# Changing a minibinder against methylmalonyl-CoA epimerase

The surface that this minibinder covered on bacterial methylmalonyl-CoA epimerase was built from strands, helices and loops, with hydrophobic side chains set among many charged ones. All structures and binding outcomes described here were computed, not measured.

Target sequence: MFKGIDHVSIAVENLEEAVALYVERFGACIKHREFIEKDGVEVATVDIGGMCIELVEGKRSDSPIRKFVEKRGPGIHHIAFEVDDIEAALASLEAASIQLIDKKPRAGKEGSLVAFVHPASTQKILYEIVQKNPTAR

Starting binder, 88 residues: GNEEASPEEKERARELLRETYGYTEEQAEKAVKNHPDVAKLLVQVPDKIAENGDGRFVYMALIDLAEDILESDDPEELYDFLQNYLKN

This is the structural model for those sequences.
């Protein structure tokens, strides 16, 4: 059911410093960069040995990522697991009394389906569940 | 409309606080009673997230700010955050 980690998203205070650390010291390569206007965040996606790390900086004072960092400091924002069947995965988690943020899947990037698990049942870590479409890479 | 949450909006806010934000029934009832202006904004969040396409970056901020109500009954940061989020 769960296939592995799809990505880890990390909130940082300075995106360029974080990218430099990952590229120059951890041997990561940059796969993608974008600015997400609705959240006021800049994202740099890096790859280390096939593992995708999303480094995220809040660029506006009202960004949710700025609020996350103010409350918790920089660090892991969420971990995403890939699944074959997201509806079956959510049903299984709910049957195990795991609290869900999203009880039904939502559209994600590139035709994927996503849903978020509430951190109260998962040691205060935010988890994302992702089902990729058959043509996704 | 009315600046304060309707009875229906208050019930939806209590449900949202319990089901999505981890409040007990007593905590949700008290929070909505004490902060009906926050309740009115909070019930708009699910539709806004659907409009935006996902909520991956907003959930933790909302959860953390909602805890301020439980910790100190002070919703000021949550209210300001909600106003800004719902406008964009």
């Amino acid at each position: 059911m769960f296939k592995g980690i799809d990505h880890v998203s990390i909130a940082v205070e300075n995106l360029e410093e974080a990218v430099a650390l990952y590229v120059e010291r951890f041997g990561a390569c940059i796969k993608h960069r974008e600015f997400i206007e609705k959240d006021g965040v800049e994202v740099a996606t890096v790859d280390i040995g096939g593992m995708c790390i999303e480094l995220v900086e809040g660029k506006r004072s009202d960004s949710p990522i700025r609020k996350f960092v103010e409350k918790r400091g920089p660090g892991i924002h969420h971990i995403a697991f890939e699944v074959d069947d997201i509806e079956a995965a959510l049903a299984s988690l709910e049957a195990a009394s795991i609290q869900l943020i999203d009880k039904k899947p939502r559209a994600g990037k590139e035709g994927s389906l996503v849903a978020f698990v509430h951190p109260a049942s998962t040691q205060k870590i935010l988890y994302e569940i992702v089902q990729k479409n058959p043509t996704a890479r | 409309g009315n600046e304060e949450a309707s009875p229906e909006e208050k019930e939806r806010a209590r449900e949202l606080l319990r089901e999505t934000y981890g409040y007990t029934e007593e905590q949700a009832e008290k929070a909505v009673k004490n902060h009906p202006d926050v309740a009115k904004l909070l019930v708009q969040v699910p539709d806004k997230i659907a409009e935006n396409g996902d909520g991956r970056f907003v959930y933790m901020a909302l959860i953390d700010l909602a805890e301020d109500i439980l910790e100190s009954d002070d919703p000021e940061e949550l209210y300001d955050f909600l106003q800004n989020y719902l406008k964009n």

The binder's fourth helix and the loop before it lay against the target's strands and its helical stretch from Pro64 to Arg72. The first helix reached the target near Gln99, the third near Lys38 and the fifth near Lys67. Each round changed the parent sequence, meaning the best design up to that point, and was compared with it.

## Round 1: E19F, E77S and F81L

The predicted outcome of E19F, E77S and F81L was a loss in target engagement. The binder's glutamates had formed salt bridges with target Lys103 and Lys71, whereas Phe19 only grazed target Ala120 and Ser77 made no lasting contact. Binder Phe81 had rested on target Pro64 and Lys67, but the smaller leucine merely brushed the lysine. Any of the changes could have been responsible.

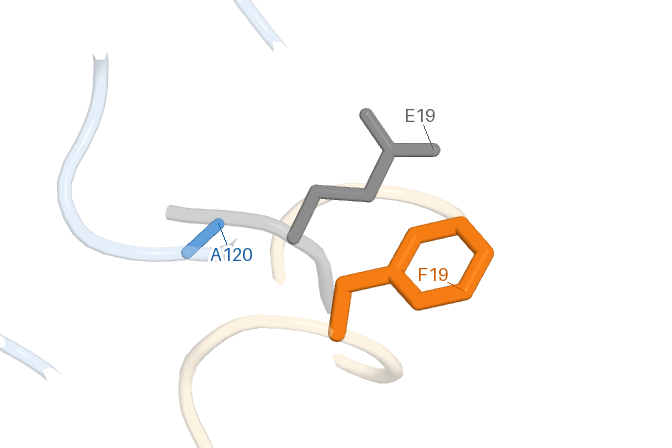
E19F beside target Ala120, with the old side chain gray, the new one orange and the target blue. Only one of the repeated predictions is pictured each time, with dashes for its possible hydrogen bonds; the discussion ignores those that don't recur across predictions.

## Round 2: I49L and N84Q

Predicted affinity after I49L and N84Q was reduced. Binder position 49 stayed at the fringe of target Arg106, while Gln84 kept the asparagine's contact with target Asp62 and added a hydrogen bond to it. These contacts did not explain the decline.

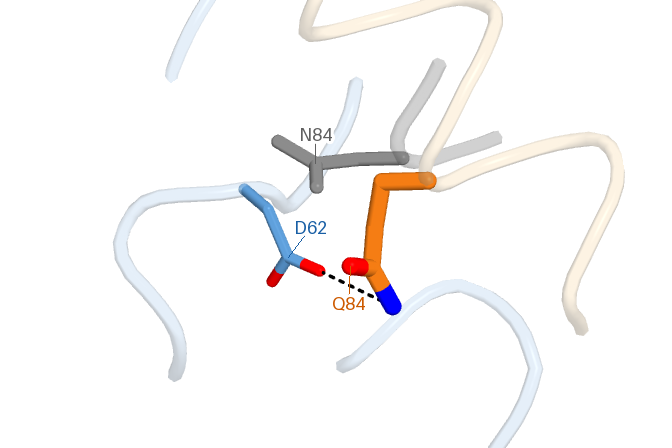
N84Q beside target Asp62.

## Round 3: Y21F, F57N and Y59F

The Y21F, F57N and Y59F form was predicted to perform far worse than the parent sequence, and could not be placed reliably on the target. Binder Phe57 had covered target Val41, Val43, Val56 and Ile65, a hydrophobic patch probably ill suited to asparagine. Binder Tyr59 lost the hydroxyl available for hydrogen bonds to target Asp102 and Arg106, while Tyr21 had been only marginally involved.

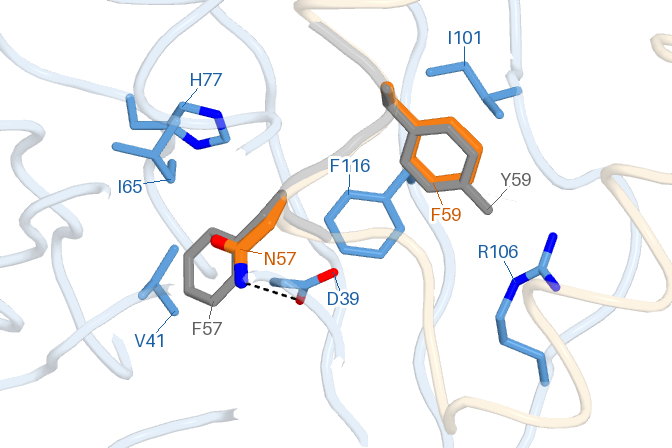
F57N and Y59F with target Val41, Ile65, Ile101, Arg106 and Phe116.

## Round 4: T20V, M60Q and A61D

The T20V, M60Q and A61D variant bound far worse in the prediction, with no dependable binding mode. In the binder's fourth helix, Met60 had nestled among target Phe68, Arg72, Pro119 and Leu126, and Ala61 against target Pro64. Burying polar groups there was plausibly costly. Binder Thr20 had bonded to target His118 through its backbone, which valine could in principle also do.

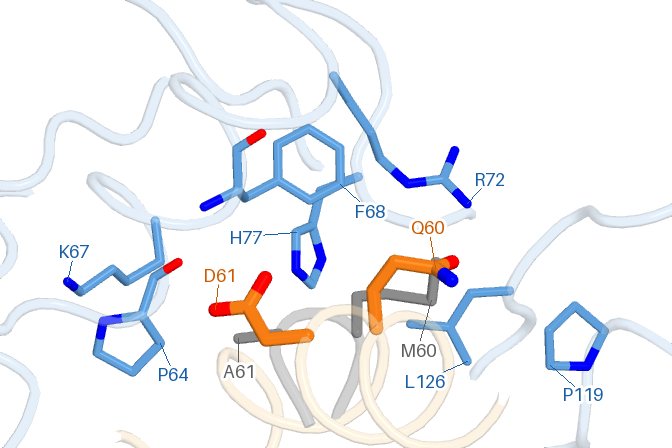
M60Q and A61D with target Pro64, Phe68, Arg72, Pro119 and Leu126.

## Round 5: Y21F, D64L and L65I

Carrying Y21F, D64L and L65I, the binder formed a weaker modelled interaction than the parent sequence. Its Leu64 lay against target Lys67, Phe68, Lys71 and Arg72 but lacked the aspartate's salt bridge to that arginine; positions 21 and 65 made little contact before or after. The binder also shifted, losing backbone hydrogen bonds to target Gln99 and His118. Broader packing may have been a poor trade for the charge pair.

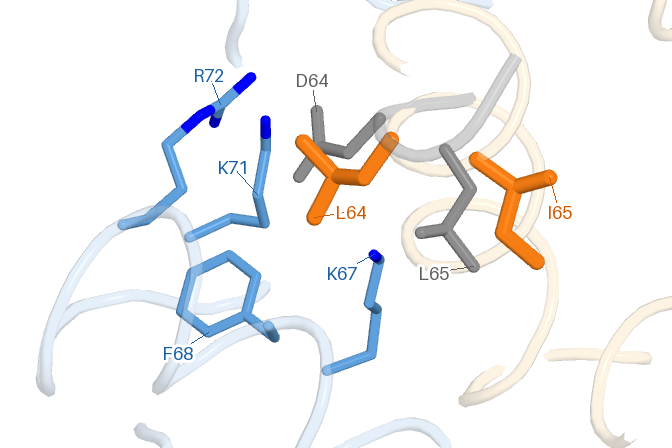
D64L and L65I with target Lys67, Phe68, Lys71 and Arg72.

## Round 6: P7E, N52V and Y59P

Relative to the parent sequence, P7E, N52V and Y59P were expected to weaken binding greatly, and no convincing complex emerged. Binder Pro7 had been outside the interface, and Asn52 had leaned on target Lys38. Proline at position 59 removed the ring that had met target Ile101 and Phe116 and, lacking a backbone amide hydrogen, may also have disturbed the fourth helix.

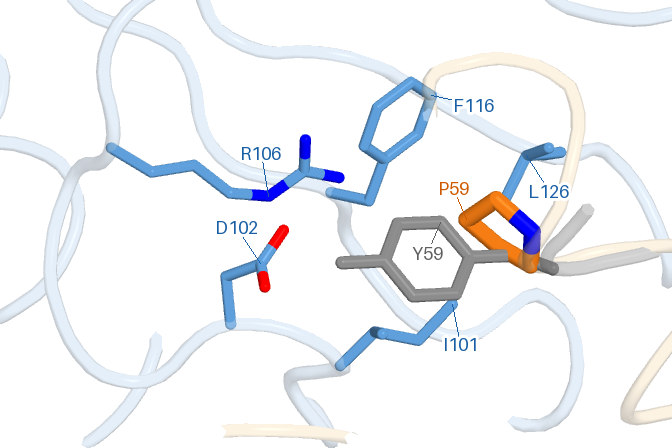
Y59P with target Ile101, Asp102, Arg106 and Phe116.

## Round 7: R56W, F57S and Y59I

The computed result of R56W, F57S and Y59I was a large loss of engagement, leaving the binder's placement uncertain. Binder Arg56 had paired with target Glu54, as uncharged tryptophan could not. The aromatic rings at positions 57 and 59 disappeared at the same time, so several neighboring anchors were probably lost together.

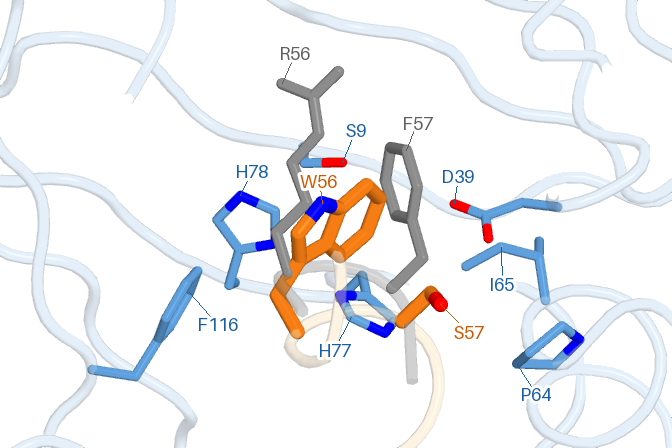
R56W and F57S with target Asp39, Ile65, His78 and Phe116.

## Round 8: P7E, Y59L and M60R

After P7E, Y59L and M60R, predicted affinity fell. Binder Leu59 still met target Ile101 and Phe116, but without the tyrosine's hydrogen bonds. Binder Arg60 kept much of the methionine's packing and bonded to the backbone of target Lys124, yet left target Pro119 and brought a possibly repulsive charge near target Arg72. Position 7 remained out of contact.

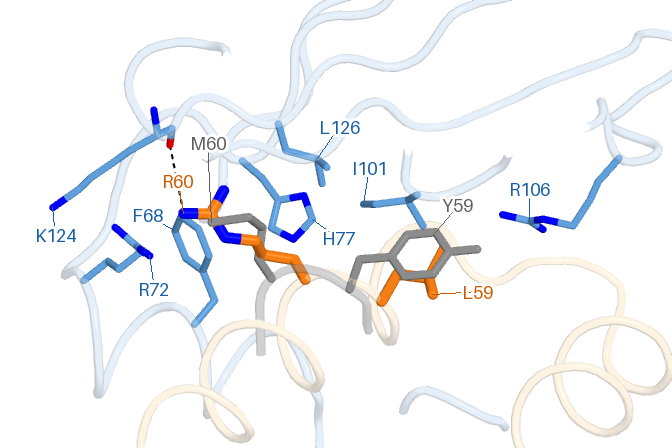
M60R and Y59L with target Phe68, Arg72, Ile101, Lys124 and Leu126.

## Round 9: F57N, L65D and N84G

Against the target, the F57N, L65D and N84G form was computed to fare far worse than the parent sequence, with no trustworthy arrangement. Binder Leu65 had only skimmed target Lys71, and Asn84 had touched target Asp62. Phe57 had been much more deeply engaged, making its replacement the likeliest cause, although the changes were not separated.

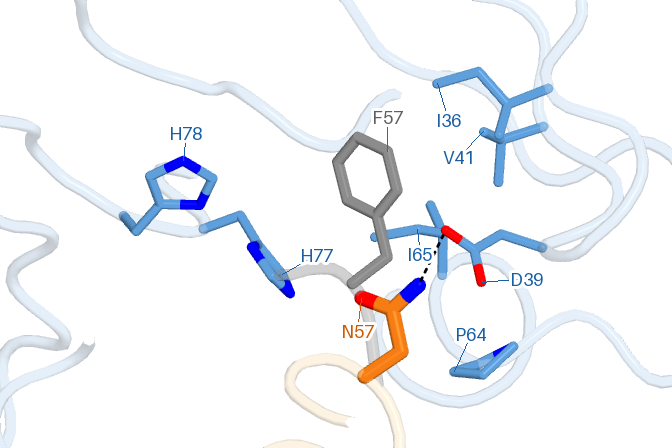
F57N with target Ile36, Asp39, Val41, Pro64 and Ile65.

## Round 10: T20Y, D54N and R56Q

For the T20Y, D54N and R56Q variant, the prediction was poorer binding. Binder Tyr20 preserved the backbone bond to target His118. In the binder's loop, Asn54 exchanged a salt bridge with target Lys38 for a hydrogen bond to target Asp39, and Gln56 stayed against target Phe116 but lost the bridge to target Glu54. Neutral amides may have matched this charged region less well.

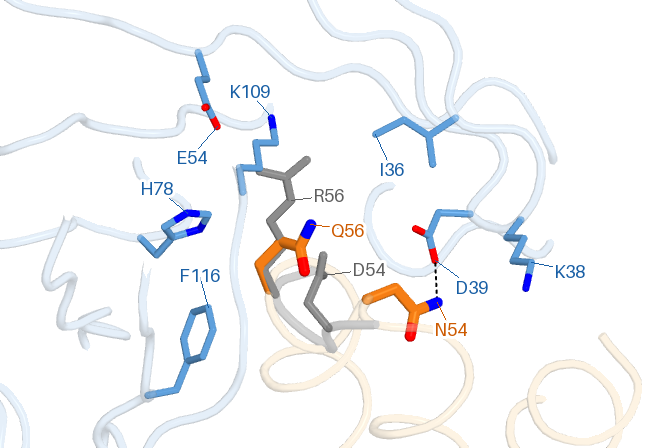
R56Q and D54N with target Lys38, Asp39, Glu54 and Phe116.

## Round 11: F57Q and I63L

With F57Q and I63L, the binder's predicted interaction was far weaker than that of the parent sequence, and its position was unresolved. Binder Ile63 had sat against target His118 and Pro119, and leucine at least conserved its hydrophobicity. The stronger suspect was glutamine, another polar replacement for the ring that had covered the target's valines.

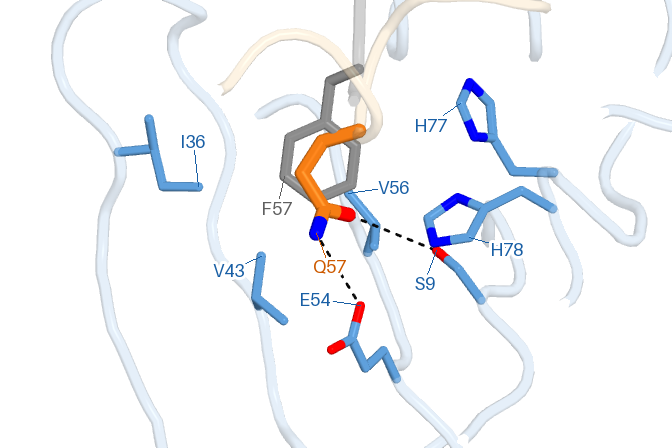
F57Q with target Ile36, Val43, Glu54 and Val56.

## Round 12: N52P, D68G and F81E

Compared with the parent sequence, the N52P, D68G and F81E design was expected to bind worse. Binder Pro52 gave up the contact with target Lys38, and Gly68 the salt bridge to target Lys71. Binder Glu81 gained a bridge to target Lys67 but no longer covered target Pro64. The new charge pair apparently did not offset the losses, and proline and glycine may also have loosened their helices.

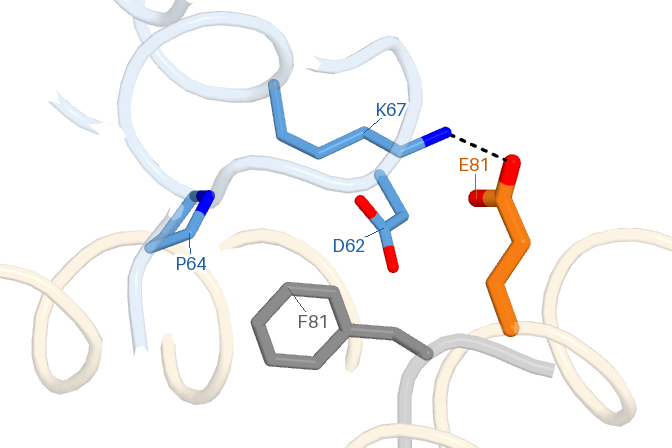
F81E with target Asp62, Pro64 and Lys67.

## Round 13: E19D, S72K and P75G

The predicted outcome of E19D, S72K and P75G was an improvement, and this design replaced the starting binder as the parent sequence. Binder Asp19 only grazed target Gln99, Leu100 and Lys103, giving up the glutamate's backbone hydrogen bond and salt bridge. Positions 72 and 75 had no stable contact before or after. The contacts did not explain the gain, but suggested that those bonds were dispensable.

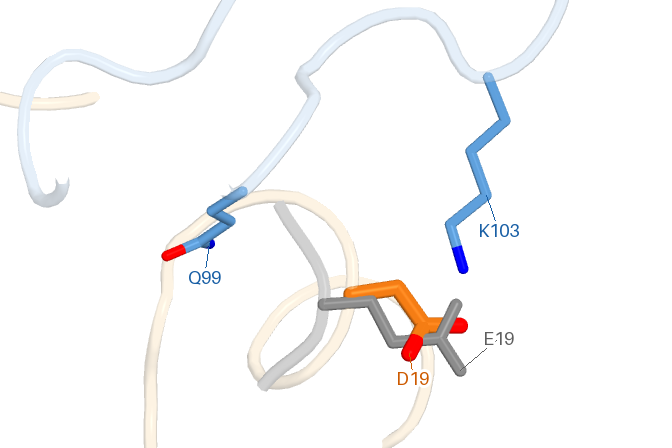
E19D with target Gln99 and Lys103.

## Round 14: E4V, E15K and T20S

Computed affinity after E4V, E15K and T20S improved, and all were carried forward. Where binder Thr20 had bonded to target His118, Ser20 lay against target Ile101 and hydrogen-bonded to its backbone. Neighboring Asp19 gained a backbone bond to target Gln99 and a salt bridge to target Lys103, while positions 4 and 15 stayed outside the interface. A better-seated first helix may have outweighed packing lost elsewhere at target Asp39 and Lys71.

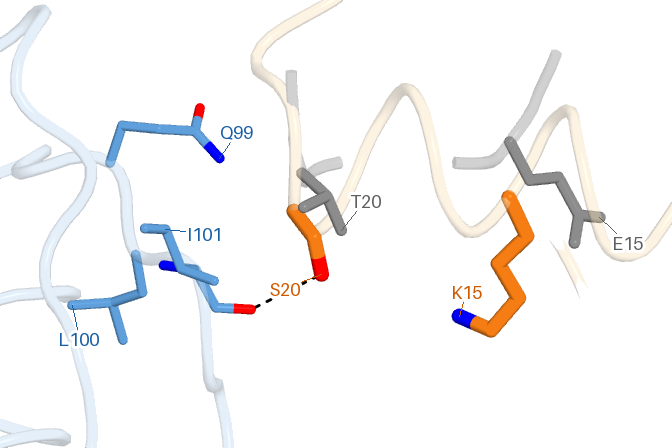
T20S and E15K with target Gln99, Leu100 and Ile101.

## Round 15: Y23F and A66L

The Y23F and A66L form was predicted to outperform the parent sequence, and took its place. Neither position held a steady target contact before or after. Elsewhere, binder Phe57, Tyr59 and Asp64 gained packing against target Asp39, Asp102 and Lys71, respectively, and like-charge encounters with target Lys38 and Asp39 disappeared, although binder Arg56 left target His78. The more hydrophobic residues may have acted indirectly by adjusting the binder's fold.

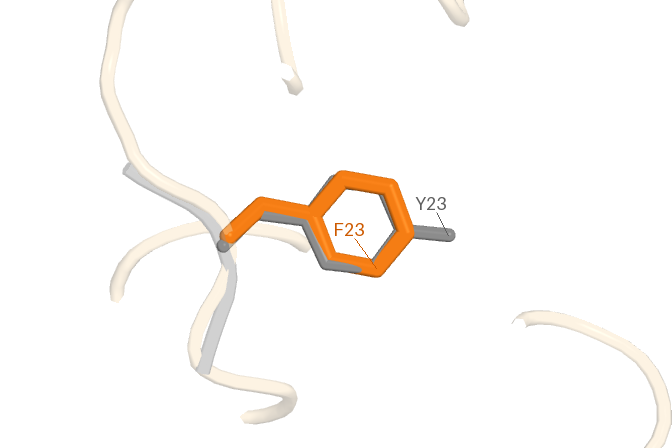
Y23F, with no target residue near enough to be drawn.

## Round 16: G53R and Y59V

The G53R and Y59V variant bound worse in the model and was not kept. Binder position 53 remained peripheral, near target Ala107. Binder Val59 reached target Leu126 but lost the tyrosine's contacts with target Ile101, Asp102 and Phe116, including the hydrogen bond to the aspartate. Valine was probably too short and nonpolar to serve this mixed surface.

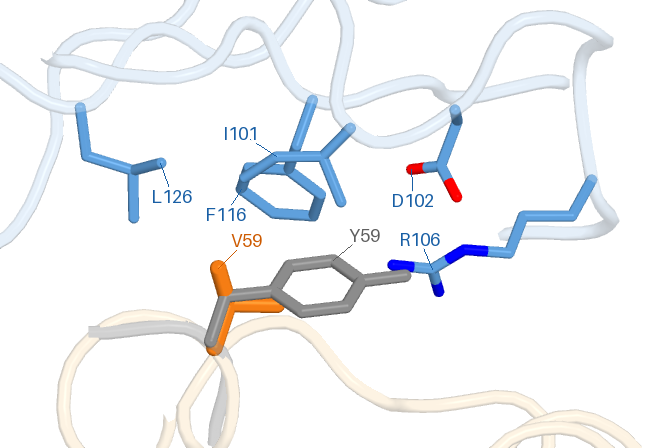
Y59V with target Ile101, Asp102, Phe116 and Leu126.

## Round 17: D68V and F81R

Bearing D68V and F81R, the binder made a far weaker predicted interaction than the parent sequence. Its Val68 lost the salt bridge to target Lys71, while Arg81 left target Pro64 and set a positive charge against target Lys67. Removing an acid and adding a base opposite this lysine-rich helix probably spoiled the charge match.

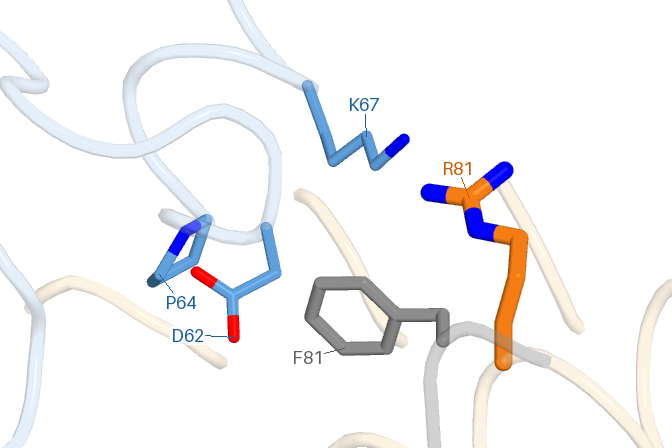
F81R with target Asp62, Pro64 and Lys67.

## Round 18: F57R, A61T and D68W

Relative to the parent sequence, F57R, A61T and D68W were expected to weaken binding, and were not kept. Binder Arg57 still touched target Val41 and Ile65 and formed a salt bridge with target Asp39, but lost target Val43 and Val56. That bridge and its long side chain might explain why a defined complex survived, unlike with shorter polar replacements. Binder Thr61 added a hydrogen bond to the backbone of target Pro64, while Trp68 forfeited the bridge to target Lys71.

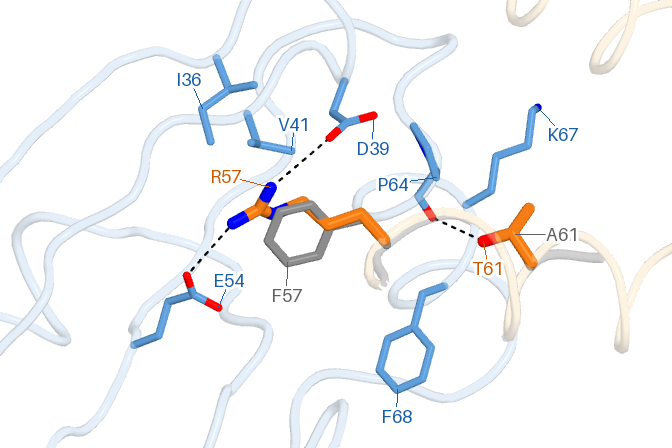
F57R and A61T with target Asp39, Val41, Pro64 and Lys67.

## The binder with E4V, E15K, E19D, T20S, Y23F, A66L, S72K and P75G

The best design overall came from round 15 and included the changes of rounds 13 and 14. It was predicted to bind far better than the starting binder, through a confidently modelled interface.

Final sequence: GNEVASPEEKERARKLLRDSYGFTEEQAEKAVKNHPDVAKLLVQVPDKIAENGDGRFVYMALIDLLEDILEKDDGEELYDFLQNYLKN

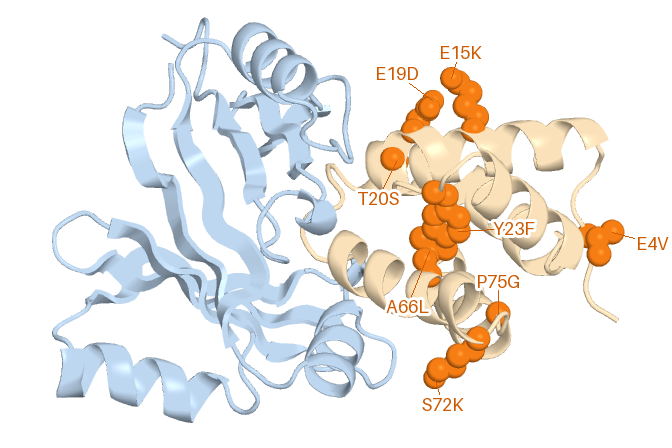
The whole final complex, with the target pale blue, the binder pale orange and side chains that differ from the start as orange spheres.

## What the predictions favored

Because changes always came in groups, preferences at single positions remained inferences. At the center of the interface, the predictions favored binder Phe57 on the target's valine-rich patch, Tyr59 with its ring on target Ile101 and Phe116 and a hydrogen bond to target Asp102, and flexible, nonpolar Met60 among target Phe68, Pro119 and Leu126. Every variant that replaced one of these was predicted to bind worse.

Around that center, they favored complementary charges: binder Arg56 opposite target Glu54, and binder Asp64, Asp68 and Glu77 facing the target helix bearing Lys67, Lys71 and Arg72. Aromatic binder Phe81 suited target Pro64 and Lys67. The gains came with short polar residues at the rim, binder Asp19 and Ser20, and with changes outside the contact surface.

The predictions argued against polar residues at binder positions 57 and 60, against losing the tyrosine at 59, and against removing acids or adding positive charge opposite the target's basic helix. They favored keeping the center intact and refining its edges and the fold behind it.